# A minibinder at the cysteine loop of a putative redox protein

A cysteine sits in a loop between a lysine and a proline, with helices close by. It marks the site on our target, a putative redox protein from Alphaproteobacteria, annotated as a regulator of disulfide bond formation. Facing it is a helical minibinder of 71 residues.

Target sequence: MSDGDTLDLRGLKCPLPVLRLRKHLRDLASGAKIRIETTDPLAVIDIPHFCQEAGHPLISNEAVDGGHAFVIEKA

Starting binder: SMPKLKKKMKELKKKMKGESAAKRALFKKLEADFATSMKEYPKLFPDVSDDDFEDFAIPQVESAVNKIINL

Modelled complex:
Amino acid sequence: MSDGDTLDLRGLKCPLPVLRLRKHLRDLASGAKIRIETTDPLAVIDIPHFCQEAGHPLISNEAVDGGHAFVIEKA
Amino acid sequence: SMPKLKKKMKELKKKMKGESAAKRALFKKLEADFATSMKEYPKLFPDVSDDDFEDFAIPQVESAVNKIINL
């Protein structure tokens, strides 16, 4: 997993984490994994929904200090 | 301005009237988030036009509200 597979979305309010994630995913090859971090409590709704609609597998969702971390696979 | 997104938010607010206090509180948070993001997105995403942001945001808020209702 390269350094480009981590994206800091802390401080962004809905729907901006999804907007930035979507833009970043366009640069990744199919099968690549990315870890993102969010602080908006609503990201636990917004991010999984985006993954489902766009067809990107949501690998994990875990609470971290100050928010949540997600691991997503580029489809 | 974003008249389609604002109209959508009014429609979704009416849907929330029949929901629990907890779900309505989540909707108020979502509403506040979108209001903030509408003001801040041009600085943070200078390559995204108002039309593009609105086209992106409408399905996002619809889906978020549906998820809240189904909690």

Every structure and binding effect here is computed, not measured. Each variant makes one swap in the best design so far.

## Helix 2 and the loop that follows

Problem: Binder D33, in helix 2, rests against target K13 and C14, close to the like charge of target D40. What happens with D to V at position 33?

Solution: The variant ranks far lower, and the calculation cannot place it confidently on the target. Aspartate's polar group may be worth more beside this loop than any relief from charge repulsion.

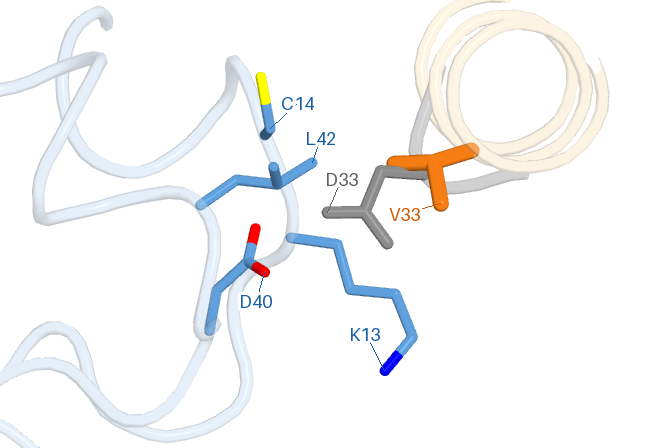
D to V at position 33, with the old side chain in gray, the new one in orange, and target K13, C14, D40 and L42 in blue. These views use one predicted model apiece and draw its polar contacts as dashes; the text goes by what most predictions agree on, which may be fewer bonds.

Problem: Binder F45 reaches from a loop to lie against target L16, L19 and R20. How does W fare in its place, in the swap F to W at position 45?

Solution: It is computed to be strongly unfavorable. No reliable complex emerges, perhaps because the double ring is too large for the space.

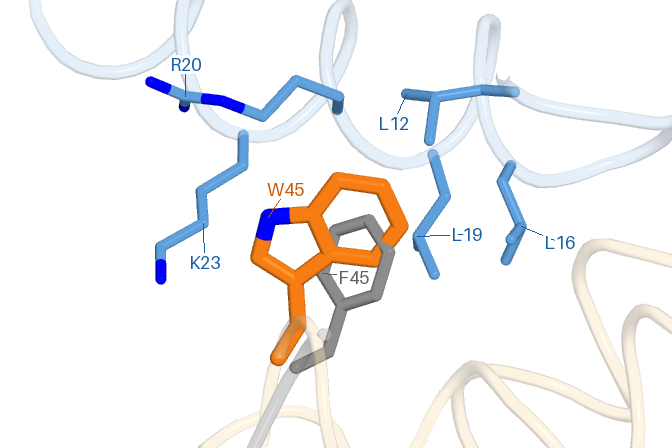
F to W at position 45, near target L16, L19 and R20.

Problem: At that same contact with target L16, L19 and R20, what about F to R at position 45?

Solution: This swap is heavily disfavored by the calculation, which leaves the binding mode uncertain. A positive charge probably suits neither the target's leucines nor its positively charged R20 and K23.

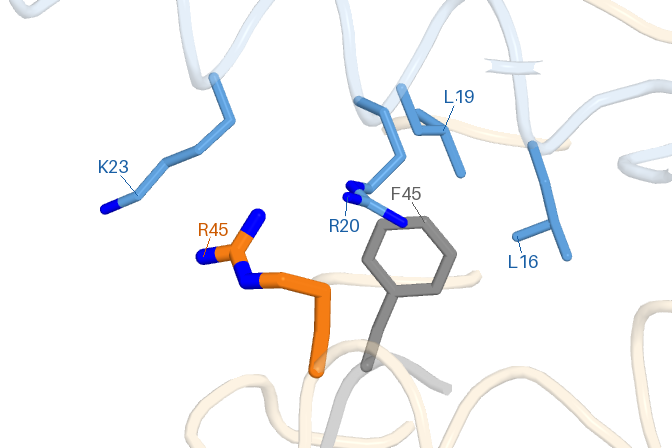
F to R at position 45, with target L16, L19, R20 and K23.

Problem: Binder L30, within helix 2, meets target L42. What would you expect from L to P at position 30?

Solution: The swap is predicted to be very harmful, and no trustworthy arrangement is found. Proline lacks the backbone hydrogen that a helix uses for hydrogen bonding, so it likely distorts helix 2.

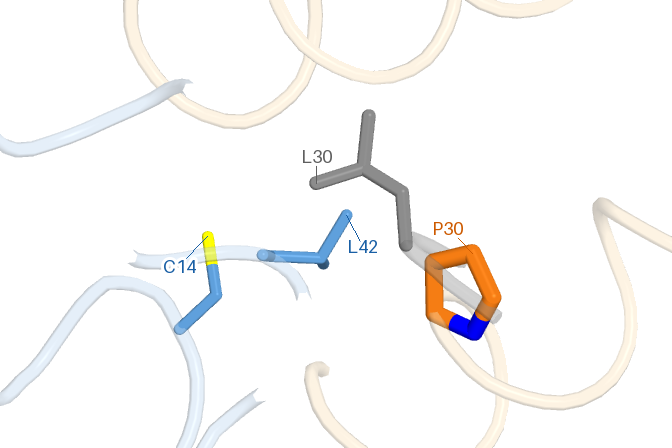
L to P at position 30, beside target C14 and L42.

Problem: One helical turn along, binder F34 covers target C14 and P15. What does F to I at position 34 do?

Solution: The variant ranks about the same and is not kept. I34 touches only P15, while target C14 gains a contact with binder L30 and a backbone hydrogen bond with binder D33. The gains may offset the loss.

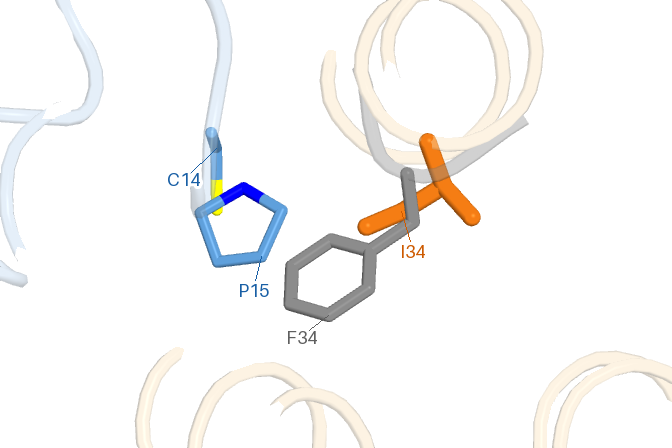
F to I at position 34, facing target C14 and P15.

Problem: Binder L44, at the end of helix 2, only grazes target L12, L16 and R20. How does L to F at position 44 compare?

Solution: It ranks much lower, so the starting binder remains the best design so far. There is no dependable model to explain why, though a rigid ring might crowd the target or the binder's own fold.

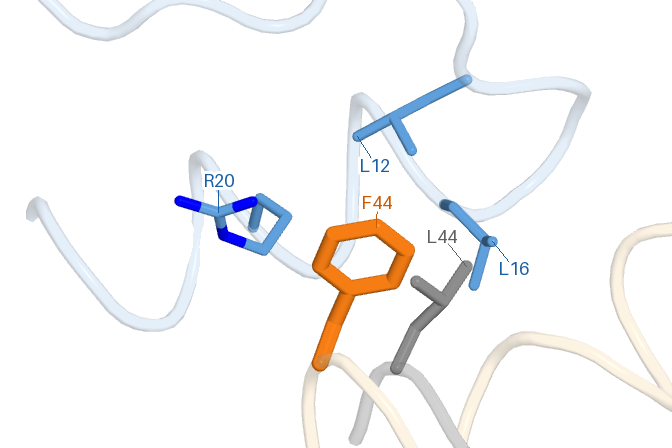
L to F at position 44, near target L12, L16 and R20.

## Helix 3 and the loop before it

Problem: Binder S63, in helix 3, touches target H49 and forms a hydrogen bond with it. What follows from S to G at position 63?

Solution: The swap is favored by the calculation and is carried forward. G63 hardly reaches H49, but binder Q60 gains a hydrogen bond to target D46. Although glycine usually destabilizes a helix, losing the side chain may let this one settle more comfortably against the target.

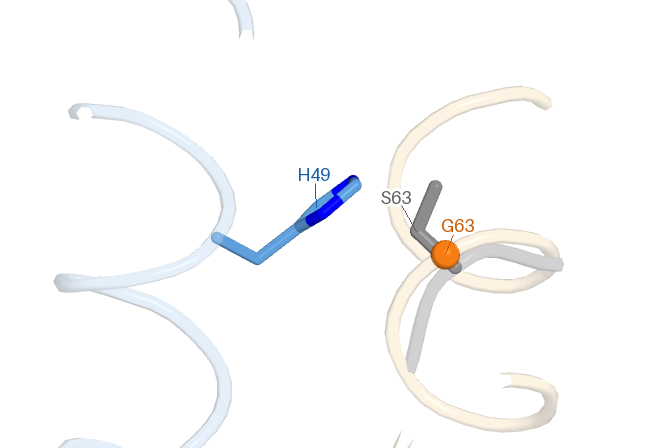
S to G at position 63, opposite target H49.

Problem: Binder F53, also in helix 3, sits on the nonpolar patch of target P15, L16 and L19. Where does F to W at position 53 rank?

Solution: It ranks lower than the best design so far. W53 meets the same residues, so the contacts do not explain the drop.

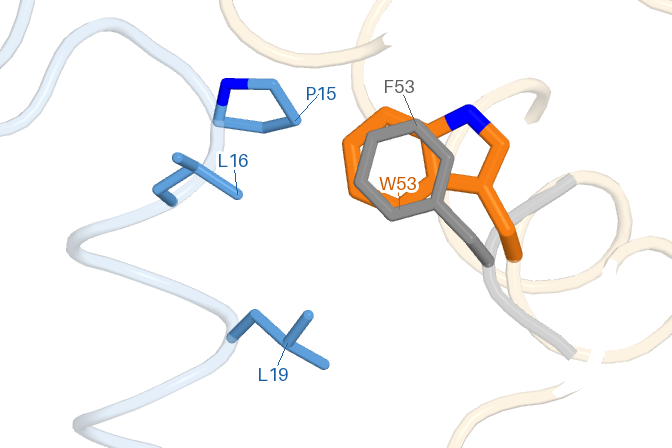
F to W at position 53, over target P15, L16 and L19.

Problem: Binder D47, in the loop, makes a salt bridge with target K23. What is the effect of D to E at position 47?

Solution: The swap is computed to be neutral, and D47 stays. Glutamate makes the same salt bridge, suggesting that the flexible lysine accommodates either length of acid.

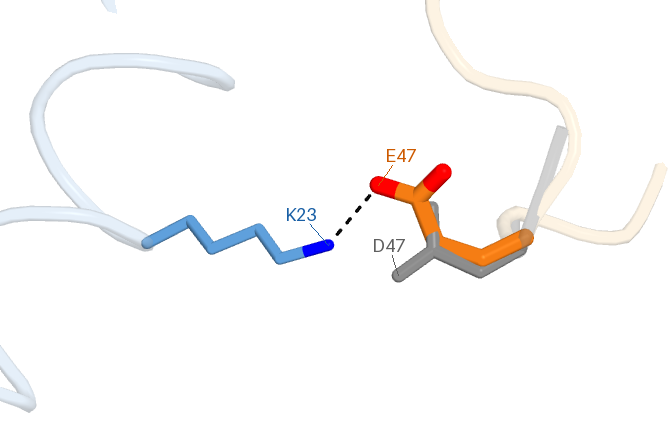
D to E at position 47, beside target K23.

Problem: Binder A64, in helix 3, lies just within reach of target I45, D46 and H49. What about A to V at position 64?

Solution: This is predicted to be helpful, and V64 joins G63 in the best design so far. Valine presses against I45 and D46, although binder Q60 loses contact with target P15. The added methyl groups probably fill space that alanine leaves empty.

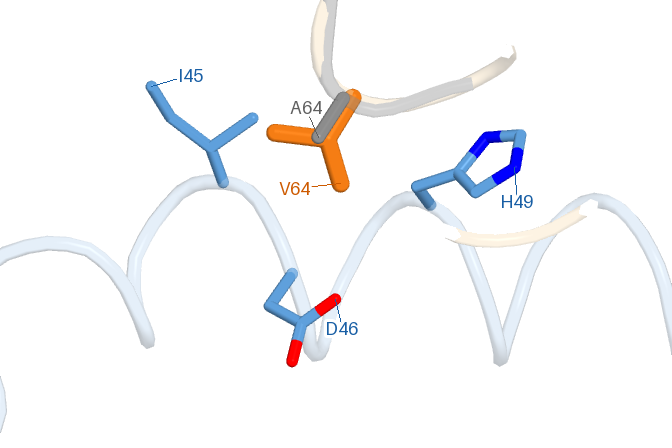
A to V at position 64, with target I45, D46 and H49.

## Helix 2 beside target L42

Problem: Binder L26 makes only a glancing contact with target L42. What does L to S at position 26 bring?

Solution: The swap is computed to be unfavorable. S26 still brushes L42, but the distant binder K67 loses contact with target H49. A small polar residue may support the binder's helices less well than leucine does.

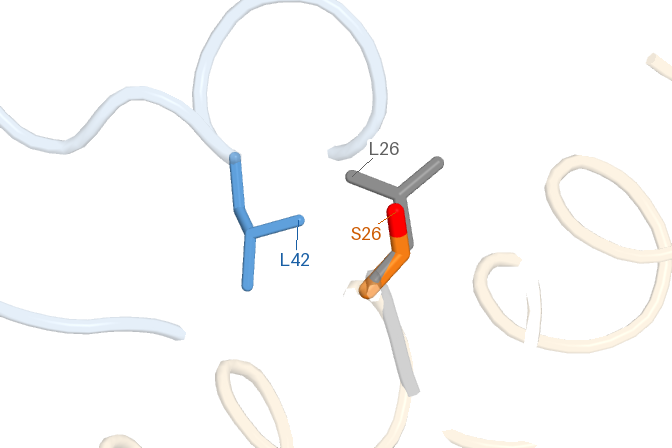
L to S at position 26, near target L42.

Problem: In the best design so far, binder K29 leans on target L42. How does K to I at position 29 fare?

Solution: It is predicted to be harmless, but offers no advantage and is not kept. I29 still meets L42. Binder L30 gains contact with target C14, binder D33 hydrogen-bonds to the C14 backbone, and binder F45 reaches target K23. Lysine's charge seems dispensable here, and added contacts need not raise the rank.

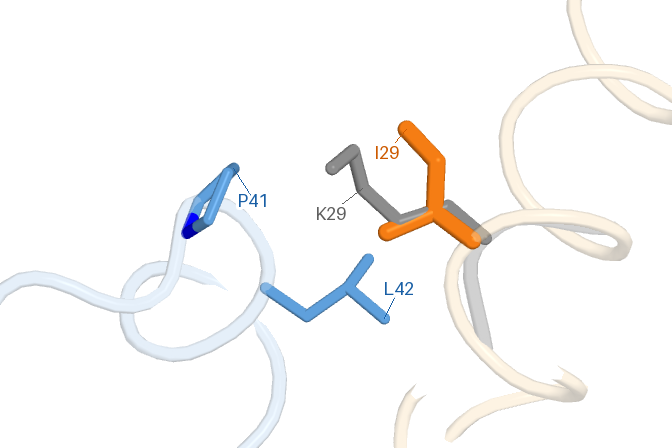
K to I at position 29, beside target P41 and L42.

## Helix 3 over target V18

Problem: Binder F56 spans target P15, V18, L19 and R22. What would you expect from F to W at position 56?

Solution: The variant is disfavored by the calculation. W56 keeps those partners, but binder Q60 loses target V18 and binder V64 loses target I45. The larger ring may nudge the rest of helix 3 out of place.

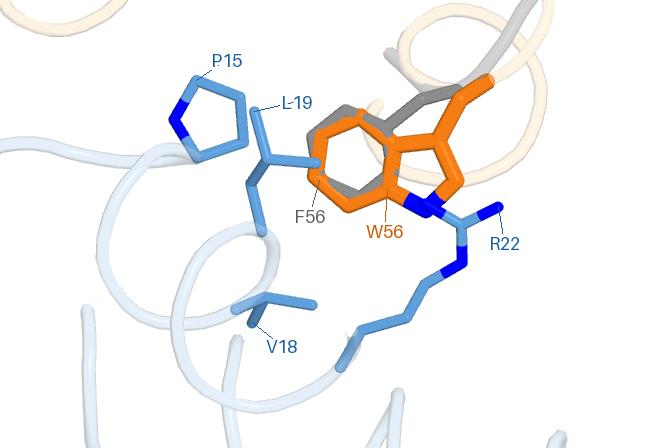
F to W at position 56, against target P15, V18, L19 and R22.

Problem: Binder Q60 touches target V18 and D46, hydrogen-bonding to both the side chain and the backbone of D46. What happens with Q to H at position 60?

Solution: The two designs rank about level, so Q60 stays. H60 keeps both neighbors and adds target P15, but loses the backbone bond. Binder L30 and D33 gain contacts around target C14 and L42, while binder V64 parts from target I45 and D46. These changes plausibly cancel out.

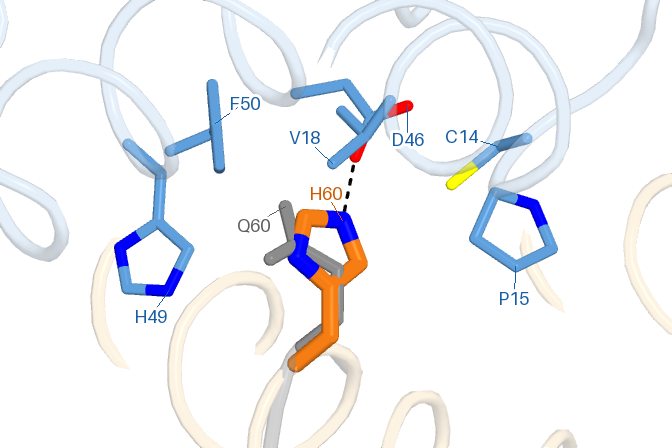
Q to H at position 60, near target P15, V18, D46 and H49.

## Helix 2 between target C14 and L42

Problem: With G63 and V64 in place, binder D33 still lies against target K13 and C14, near target D40. How does D to V at position 33 fare in this setting?

Solution: It ranks lower, though the drop is smaller than before. V33 touches target K13 and L42, and target C14 loses binder F34 while gaining binder L30. Both results suggest that this spot prefers a side chain able to accept a hydrogen bond from the loop.

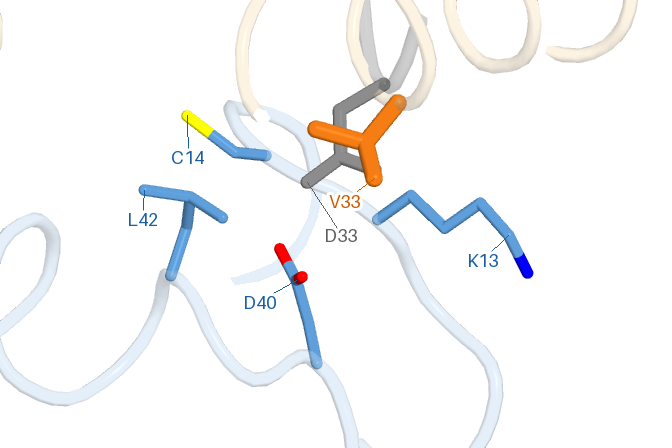
D to V at position 33, with target K13, C14, D40 and L42.

Problem: Return to binder L26 and its light touch on target L42. What does L to M at position 26 do?

Solution: The calculation has no clear preference, and L26 is retained. M26 skims target L42 and I45. Taken with the serine variant, this suggests that a sizable nonpolar side chain matters more than its exact shape.

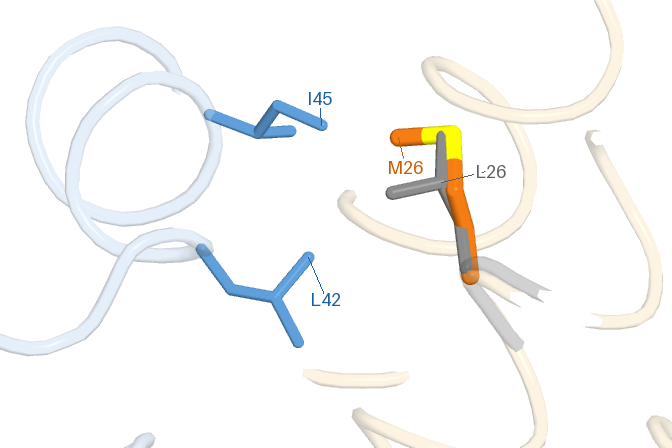
L to M at position 26, near target L42 and I45.

Problem: Binder F34 still rests on target C14 and P15. What follows from F to V at position 34?

Solution: The swap is computed to be favorable and is kept. V34 scarcely reaches C14, but binder L30 now touches that cysteine and binder D33 hydrogen-bonds to its backbone. Binder F45 gains target K23, while binder F53 loses target P15. A smaller side chain may let helix 2 fit the loop more closely. Isoleucine brings similar contacts without a gain, however, so the difference could lie in valine's size or in the presence of G63 and V64.

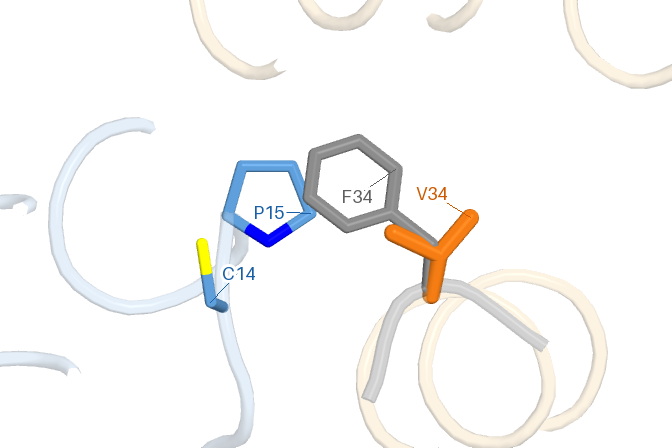
F to V at position 34, facing target C14 and P15.

## The whole interface

The best design overall combines S to G at position 63, A to V at position 64 and F to V at position 34. It ranks far higher than the start, and its interface is predicted with confidence.

Final binder: SMPKLKKKMKELKKKMKGESAAKRALFKKLEADVATSMKEYPKLFPDVSDDDFEDFAIPQVEGVVNKIINL

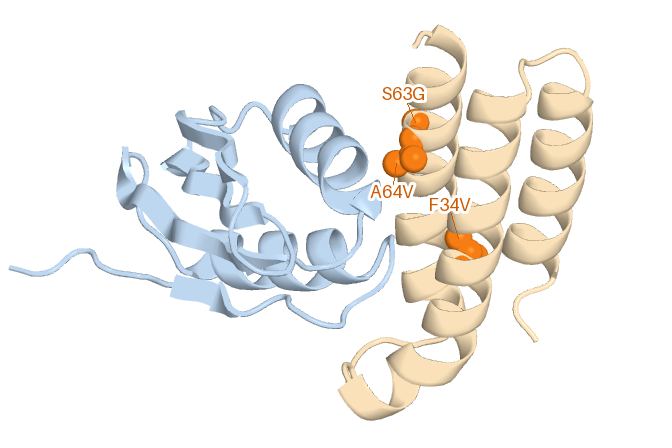
The final complex, with the target in pale blue, the binder in pale orange and the side chains that differ from the start as orange spheres.

What does this target want from a binder? The predictions favor phenylalanine at binder positions 45, 53 and 56, covering the nonpolar surface of target P15, L16, V18 and L19. At the cysteine loop, they favor aspartate at binder position 33 beside a compact valine at 34. In that model, binder D33 and S37 hydrogen-bond to the loop's backbone, and binder L30 bridges target C14 and L42.

Along the target helix bearing I45, D46 and H49, the predictions favor glycine at binder position 63 and valine at 64. Either glutamine or histidine at 60 can supply a hydrogen bond to target D46. There is also latitude at binder positions 29 (lysine or isoleucine), 47 (either acid) and 26 (leucine or methionine).

The predictions argue against tryptophan at binder positions 45, 53 and 56, arginine at 45, proline at 30 and valine at 33. They also disfavor phenylalanine at 44 and serine at 26, so even a residue that hardly meets the target is not necessarily free to change.